# Substitutions in a minibinder against an HPt domain-containing protein

The target is an HPt domain-containing protein from Desulfovibrionaceae.

Target sequence: MSEHSPDCIDIPRLRQRFDDDEALLAEIFEVFTKETPIRRASIEAALADGDLERLTGLAHSLKGVAATLLAEPLRQAAQTLEKAARAGDEPAVRAAVGPVLDLLERTMACLP

Starting binder sequence: PSLKELGEKLFEVAKKIFKEYTDEYKGDVFDLFFRVLNDVEDPDSLDYLEDDYEETIEFLENLPPDIAKDYREEAIELLKEIVENN

Predicted starting complex, target first:
Amino acid sequence: MSEHSPDCIDIPRLRQRFDDDEALLAEIFEVFTKETPIRRASIEAALADGDLERLTGLAHSLKGVAATLLAEPLRQAAQTLEKAARAGDEPAVRAAVGPVLDLLERTMACLP
Amino acid sequence: PSLKELGEKLFEVAKKIFKEYTDEYKGDVFDLFFRVLNDVEDPDSLDYLEDDYEETIEFLENLPPDIAKDYREEAIELLKEIVENN
Repeated sequence: MSEHSPDCIDIPRLRQRFDDDEALLAEIFEVFTKETPIRRASIEAALADGDLERLTGLAHSLKGVAATLLAEPLRQAAQTLEKAARAGDEPAVRAAVGPVLDLLERTMACLP
Repeated sequence: PSLKELGEKLFEVAKKIFKEYTDEYKGDVFDLFFRVLNDVEDPDSLDYLEDDYEETIEFLENLPPDIAKDYREEAIELLKEIVENN
């Protein structure tokens, strides 16, 4: 139970995962930050094109990135989008994209 | 060794490769390696493993020869073992 917005990234655990190497973490965060607008635009374009195969790949990639960052809410949102797109479930895809895009922004805001 | 143990070794190698890269390749390391690592750990992603492995191997083999040379070879060996244990 988390009283205080846990929640976009488990920063203490992430530091341990990267050996408390602050320079490495700063580079990881820089790459994520630089790629976020590209990921957002790609997801939006694939959705507009109805390209569910591309959406599946984009969601799968984002899930792996979020898992590495210990960004569990983003990982779960990406997983939901991935499963929906992979299944060809267009209503579920439309329902899942908004949360992914929202959590991309929120996860960015959680970076130290 | 278990898939979990192999994944942990791959993650340690991936951190070393990431630290040696110029900015040009860091996005690709970030995306490809961490996708494969998640494929190993997530039951819903195991069917991606072969394709993600092939893409990652191709990326590693196309790096300039002097970038992460020792870690690149170690990563390729680990990736092969991970796929063989699937």

All structures and binding effects described here are computed rather than measured.

## 1. p.Glu24Lys

When introduced into the starting binder, p.Glu24Lys has no appreciable effect on predicted binding. Position 24, in helix 2, makes no lasting target contact with either side chain, which probably explains why the charge reversal is tolerated. The starting sequence remains the working design.

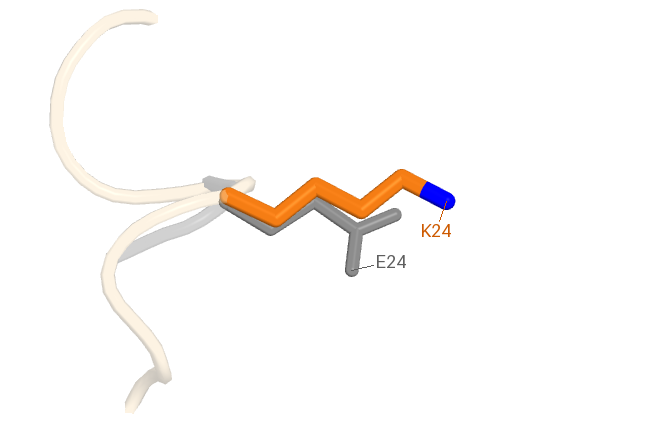
Binder substitution p.Glu24Lys, with the old side chain gray and the new one orange; target residues, blue in close-ups, are too distant to appear here. Throughout, dashed lines are the polar contacts of just the one model drawn; some don't hold up in repeat predictions, and the text doesn't count them.

## 2. p.Phe30Met

Scoring p.Phe30Met suggests better binding to the target. In helix 2, Phe30 rests against a hydrophobic patch formed by target Ile28, Val31, Phe32 and Val65, and methionine retains all of these but Phe32. Binder Phe34 also gains contact with target Val65, and binder Glu41 forms a salt bridge with target Arg17. A flexible nonpolar chain may let the helix settle more comfortably than a rigid ring does. The substitution is carried forward.

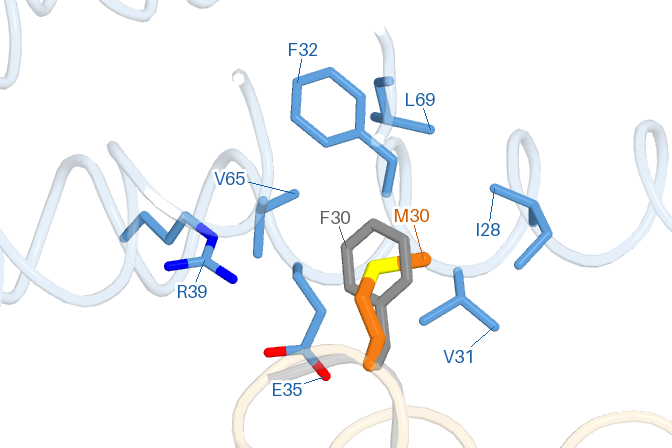
Binder p.Phe30Met among target Ile28, Val31, Phe32, Val65 and their neighbours.

## 3. p.Asp44Tyr

In comparison to the working design, the binder carrying p.Asp44Tyr shows a loss of predicted affinity. Asp44, in helix 3, forms a salt bridge with target Lys83. Tyrosine lies against target Glu82 and Lys83, but this neutral contact apparently cannot replace the charge pair. Aspartate is retained.

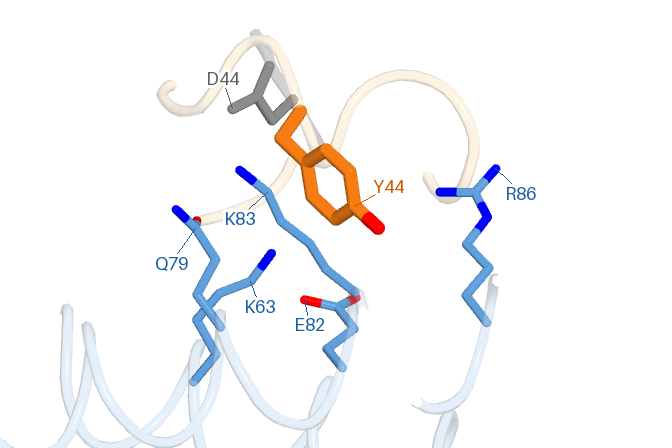
Binder p.Asp44Tyr with target Lys63, Gln79, Glu82, Lys83 and Arg86.

## 4. p.Phe34Asp

Introducing p.Phe34Asp is predicted to impair binding severely. From helix 2, the Phe34 ring covers target Ile28, Val65 and Thr68. Aspartate touches target Gly64 and Val65 and hydrogen-bonds to Thr68, but does not reach Ile28. One hydrogen bond is probably poor compensation for losing the ring and drawing a charge out of water onto a largely nonpolar surface. Phenylalanine stays.

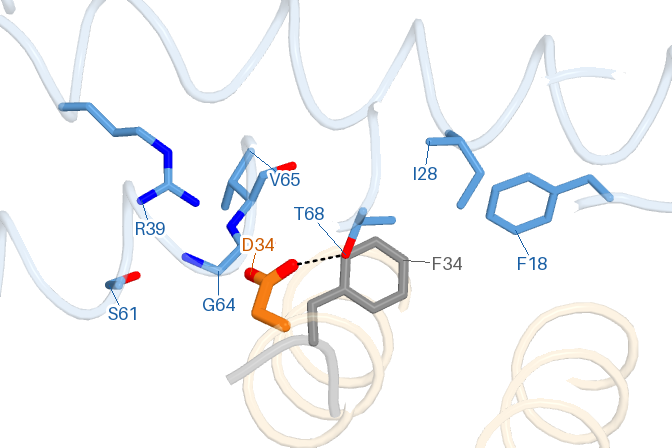
Binder p.Phe34Asp with target residues including Ile28, Gly64, Val65 and Thr68.

## 5. p.Tyr21Val

Modelling p.Tyr21Val suggests improved binding. The residue sits in the loop between binder helices 1 and 2, where neither tyrosine nor valine consistently touches the target, so the contacts do not explain the gain. Val21 joins Met30 in the working design.

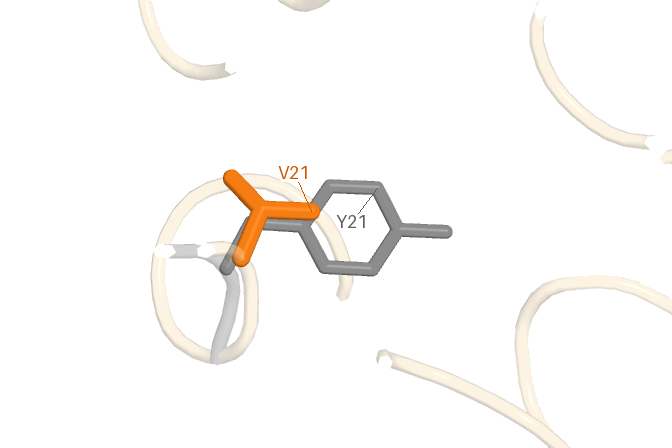
Binder p.Tyr21Val, with no target residue near enough to be drawn.

## 6. p.Arg35Lys/p.Tyr53Val

Relative to the working design, the variant carrying p.Arg35Lys/p.Tyr53Val gains predicted affinity. In helix 2, lysine preserves arginine's positive charge and its contacts with target His60 and Ser61. Position 53, in helix 3, has no stable target partner before or after.

Nearby contacts shift: binder Lys26 meets target Val31, while binder Asp31 loses its hydrogen bond to target Ser61 and sits near the like-charged target Glu35. These mixed changes offer no clear explanation, and neither substitution can be credited alone. Both are carried forward.

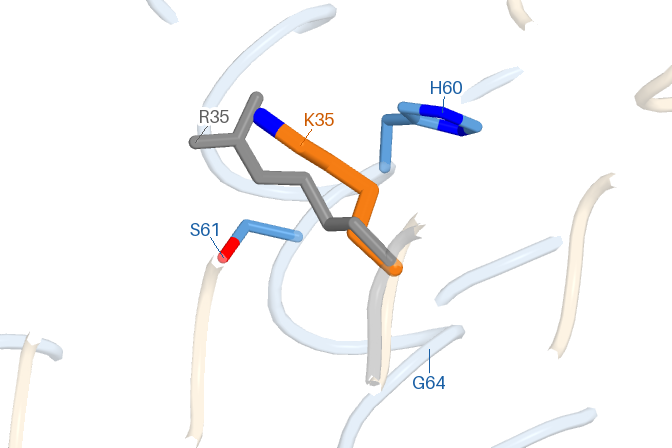
Binder p.Arg35Lys beside target His60, Ser61 and Gly64.

## 7. p.Asp47Tyr/p.Asp52Ile

When introduced together, p.Asp47Tyr/p.Asp52Ile greatly weaken modelled binding. Both positions lie in helix 3. Tyr47 gives up a salt bridge with target Arg86 and finds no replacement, while Ile52 exchanges a hydrogen bond to target His60 for simple packing. Binder Tyr48 also loses its packing against target Glu82. Two larger, uncharged side chains may suit this polar surface poorly, although their separate costs are unresolved. Neither is kept.

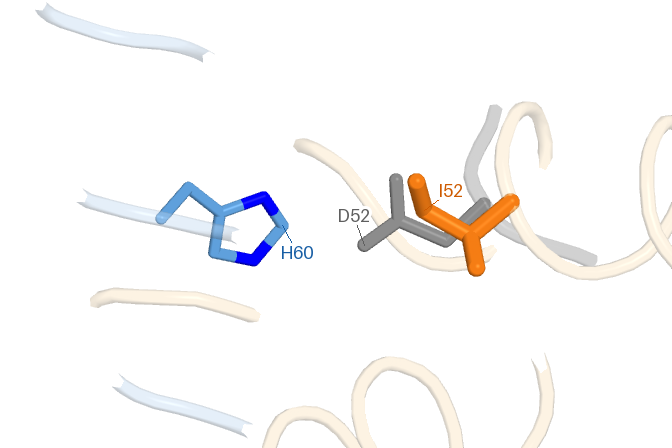
Binder p.Asp52Ile next to target His60.

## 8. p.Asp52Leu

Scoring p.Asp52Leu suggests poorer binding. The hydrogen bond to target His60 disappears, and leucine establishes no steady contact in its place. Salt bridges from binder Asp47 to target Arg86 and from binder Asp31 to target Arg39 are also lost, although Asp31 regains its bond to target Ser61. The cost could reflect either the missing polar contacts or the accommodation of a bulky hydrophobic group. The working design keeps Asp52.

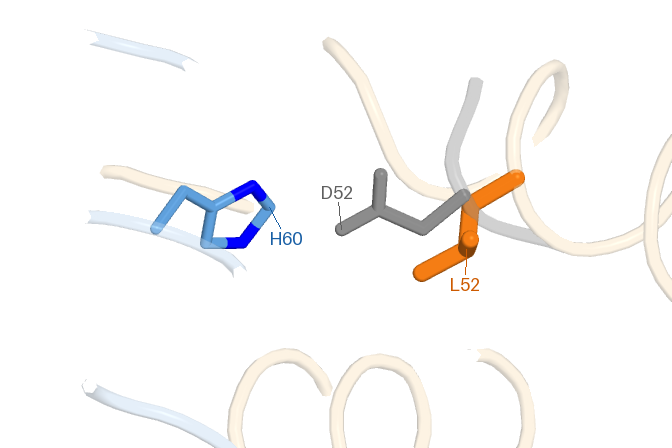
Binder p.Asp52Leu next to target His60.

## 9. p.Phe11Ile/p.Lys19Tyr

Compared with the working design, the binder carrying p.Phe11Ile/p.Lys19Tyr has lower computed affinity. In helix 1, Ile11 still touches target Arg17 and Phe18, though with a smaller, nonaromatic surface. Tyr19 maintains contact with target Leu24 but replaces the salt bridge to target Asp21 with a hydrogen bond. Either change could contribute, and the pair is set aside.

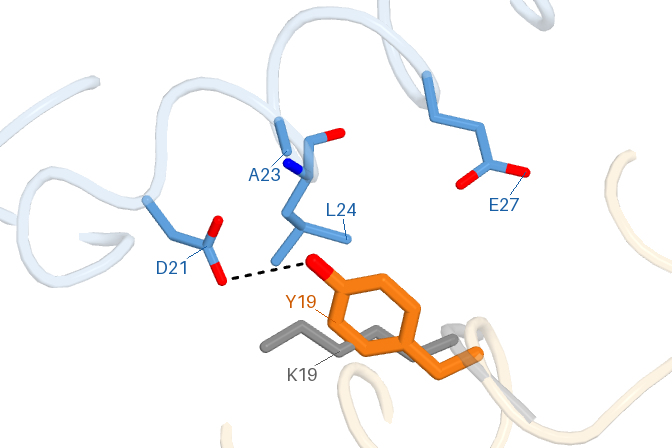
Binder p.Lys19Tyr with target Asp21, Ala23, Leu24 and Glu27.

## 10. p.Glu41Lys

Placed in this binder, p.Glu41Lys leaves predicted binding essentially unchanged. Glu41, at the end of helix 2, now only grazes target Arg17. Lysine brings a like charge near that arginine, but two flexible side chains can perhaps keep the repulsion small. The substitution is not adopted.

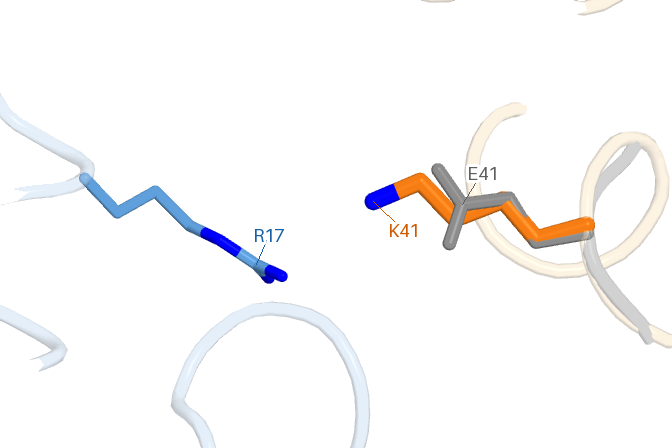
Binder p.Glu41Lys near target Arg17.

## 11. p.Phe18Ile

Modelling p.Phe18Ile suggests much the same binding. The binder's Phe18, in helix 1, spans target Leu24, Glu27, Ile28 and Val31, whereas isoleucine reaches only Leu24 and Ile28. Binder Met30 meanwhile trades target Val65 for Ile28. A smaller hydrophobic residue seems sufficient here, but with no advantage to the change, phenylalanine remains.

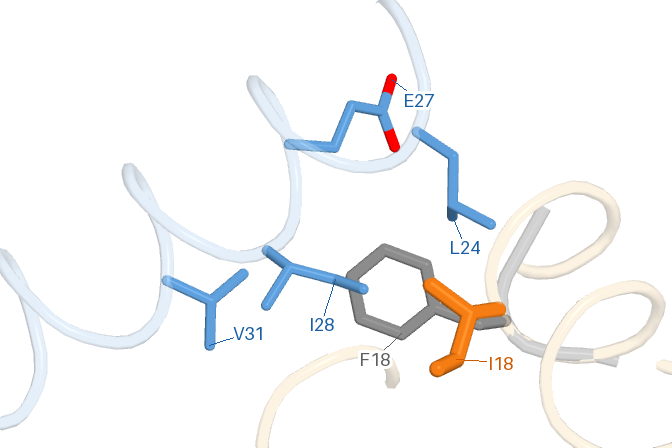
Binder p.Phe18Ile with target Leu24, Glu27, Ile28 and Val31.

## 12. p.Phe11Gln/p.Ser45Phe

Against the working design, the variant with p.Phe11Gln/p.Ser45Phe shows a large loss of predicted affinity. Polar Gln11 loses contact with target Phe18 and scarcely reaches target Arg17. In helix 3, Phe45 leans on target Lys63 where serine made a hydrogen bond, and binder Asp42 loses its salt bridge to the same lysine. The pair probably disrupts both a nonpolar contact and a polar network, in unknown proportions, and is discarded.

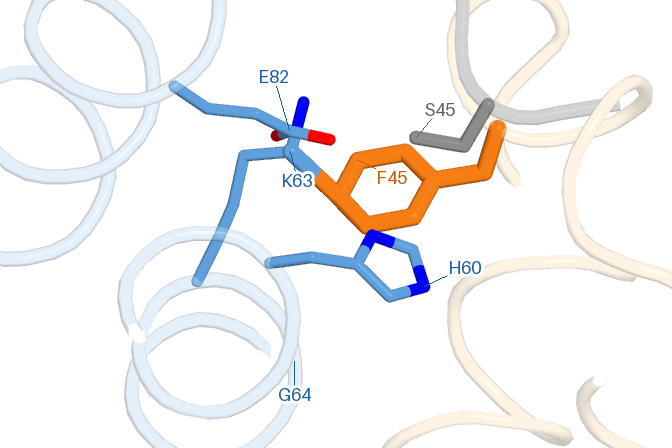
Binder p.Ser45Phe with target His60, Lys63, Gly64 and Glu82.

## 13. p.Glu12Tyr

Introducing p.Glu12Tyr has no evident effect on computed binding. Glu12, in helix 1, lies near the similarly negative target Asp19. Tyrosine removes that pairing without forming a lasting contact, which suggests that the repulsion costs little. The working design is unchanged.

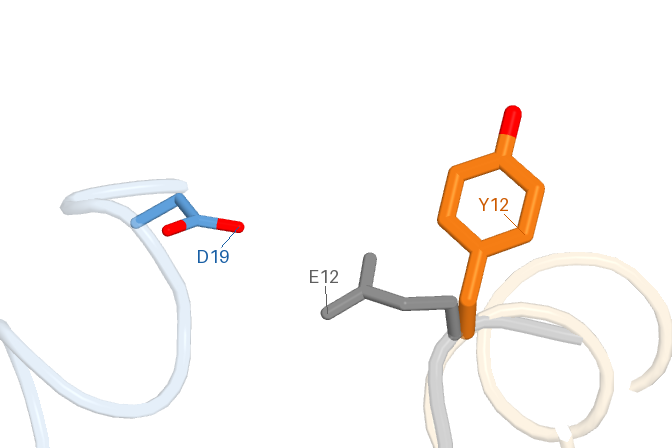
Binder p.Glu12Tyr near target Asp19.

## 14. p.Lys19Ala/p.Asp28His

Scoring p.Lys19Ala/p.Asp28His suggests roughly unchanged binding. Ala19 forfeits the salt bridge to target Asp21 and the contact with target Leu24, and only brushes target Glu27. In helix 2, His28 loses aspartate's marginal contact with target Glu35. Unless the substitutions offset each other, the Lys19 salt bridge appears dispensable. Neither is carried forward.

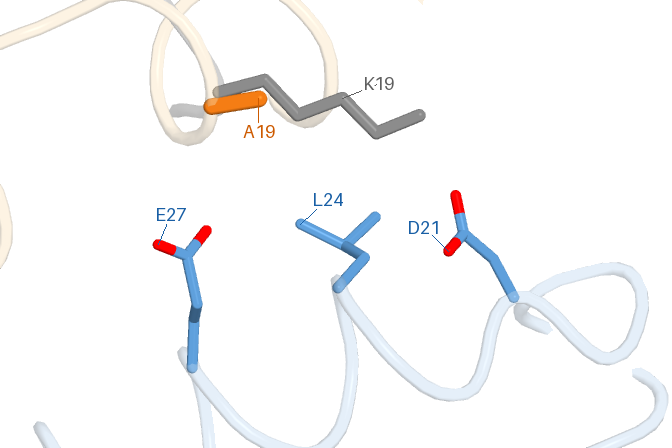
Binder p.Lys19Ala with target Asp21, Leu24 and Glu27.

## 15. p.Lys19Tyr/p.Tyr48Phe

In comparison to the working design, the binder carrying p.Lys19Tyr/p.Tyr48Phe shows similar predicted affinity. Tyr19 loses lysine's contacts and merely skims target Glu27. In helix 3, Phe48 cannot hydrogen-bond to target Glu82, but its ring still lies against target His60, Glu82 and Arg86 and also reaches Thr56.

The tolerance of Tyr19 here points to p.Phe11Ile as the likelier liability in variant 9, although neither variant isolates it. The pair is not adopted.

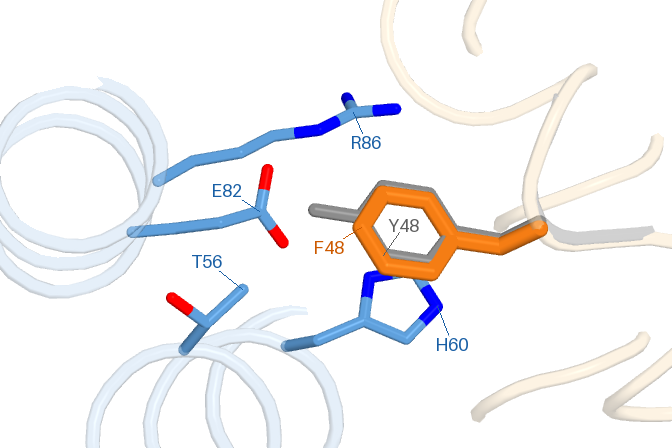
Binder p.Tyr48Phe with target Thr56, His60, Glu82 and Arg86.

## 16. p.Tyr48Leu

When introduced alone, p.Tyr48Leu is expected to make little difference to binding. Leucine keeps contact with target His60 and Arg86 while losing both the packing and the hydrogen bond at target Glu82. Neither the hydroxyl nor the aromatic ring therefore seems essential. Tyr48 stays in the working design.

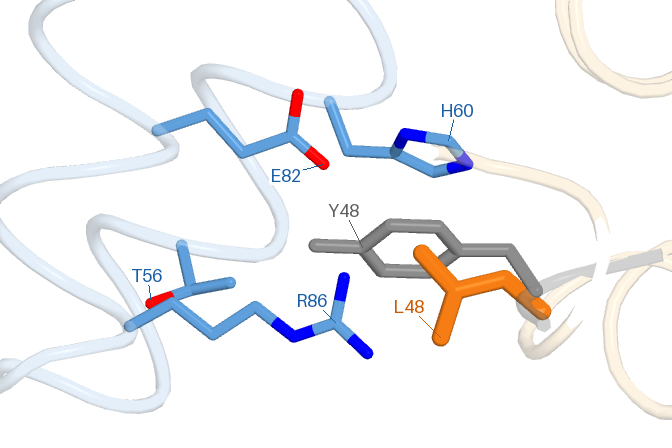
Binder p.Tyr48Leu with target Thr56, His60, Glu82 and Arg86.

## 17. p.Asp52Ala

Modelling p.Asp52Ala suggests no real change in binding. As with leucine, the hydrogen bond to target His60 is lost, along with the salt bridge from binder Asp47 to target Arg86. Those losses alone are thus unlikely to explain variant 8, and hydrophobic bulk at position 52 is the more plausible cause. Alanine is not taken up.

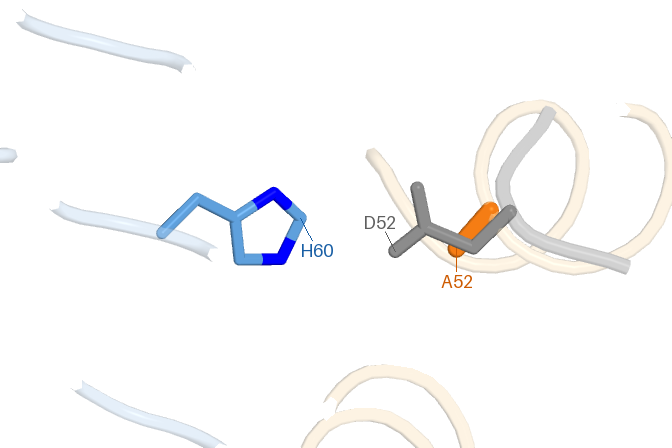
Binder p.Asp52Ala next to target His60.

## The resulting design and what the target favors

The best design is variant 6, which carries p.Tyr21Val/p.Phe30Met/p.Arg35Lys/p.Tyr53Val. Its predicted binding is far better than that of the starting binder, and its interface is modelled with confidence.

Final sequence: PSLKELGEKLFEVAKKIFKEVTDEYKGDVMDLFFKVLNDVEDPDSLDYLEDDVEETIEFLENLPPDIAKDYREEAIELLKEIVENN

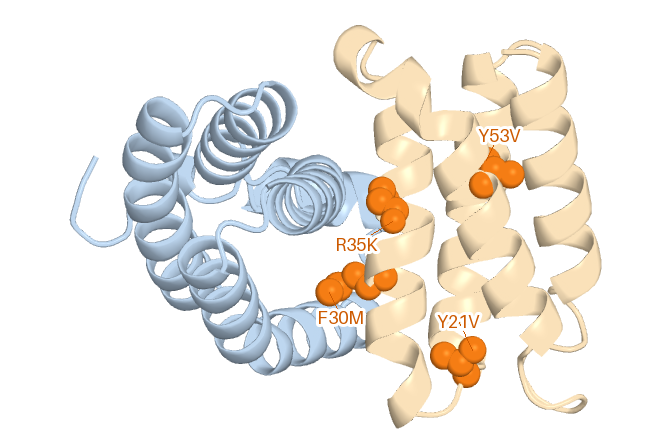
The final complex, with the target pale blue, the binder pale orange and side chains that differ from the start as orange spheres.

The predictions favor a nonpolar centre on binder helix 2, with flexible Met30 against target Val31 and Val65, and Phe34 against target Val65 and Thr68. On helix 1, they support keeping phenylalanine at position 11, although the evidence comes from paired substitutions. Binder position 18 accepts phenylalanine or isoleucine, and position 48 accepts tyrosine, phenylalanine or leucine. Val21 and the Lys35/Val53 pair are also favored, for reasons the contacts leave open.

Around binder helix 3, the predictions favor short polar side chains facing the target's lysines: Asp44 for Lys83 and, less certainly, Asp42 and Ser45 for Lys63. Binder position 52 does best with a small residue, either aspartate or alanine, whereas the charges at positions 12, 19, 24 and 41 seem to matter little. The changes to avoid are an acid at position 34, tyrosine at 44, a bulky hydrophobe at 52, and the combination of glutamine at 11 with phenylalanine at 45.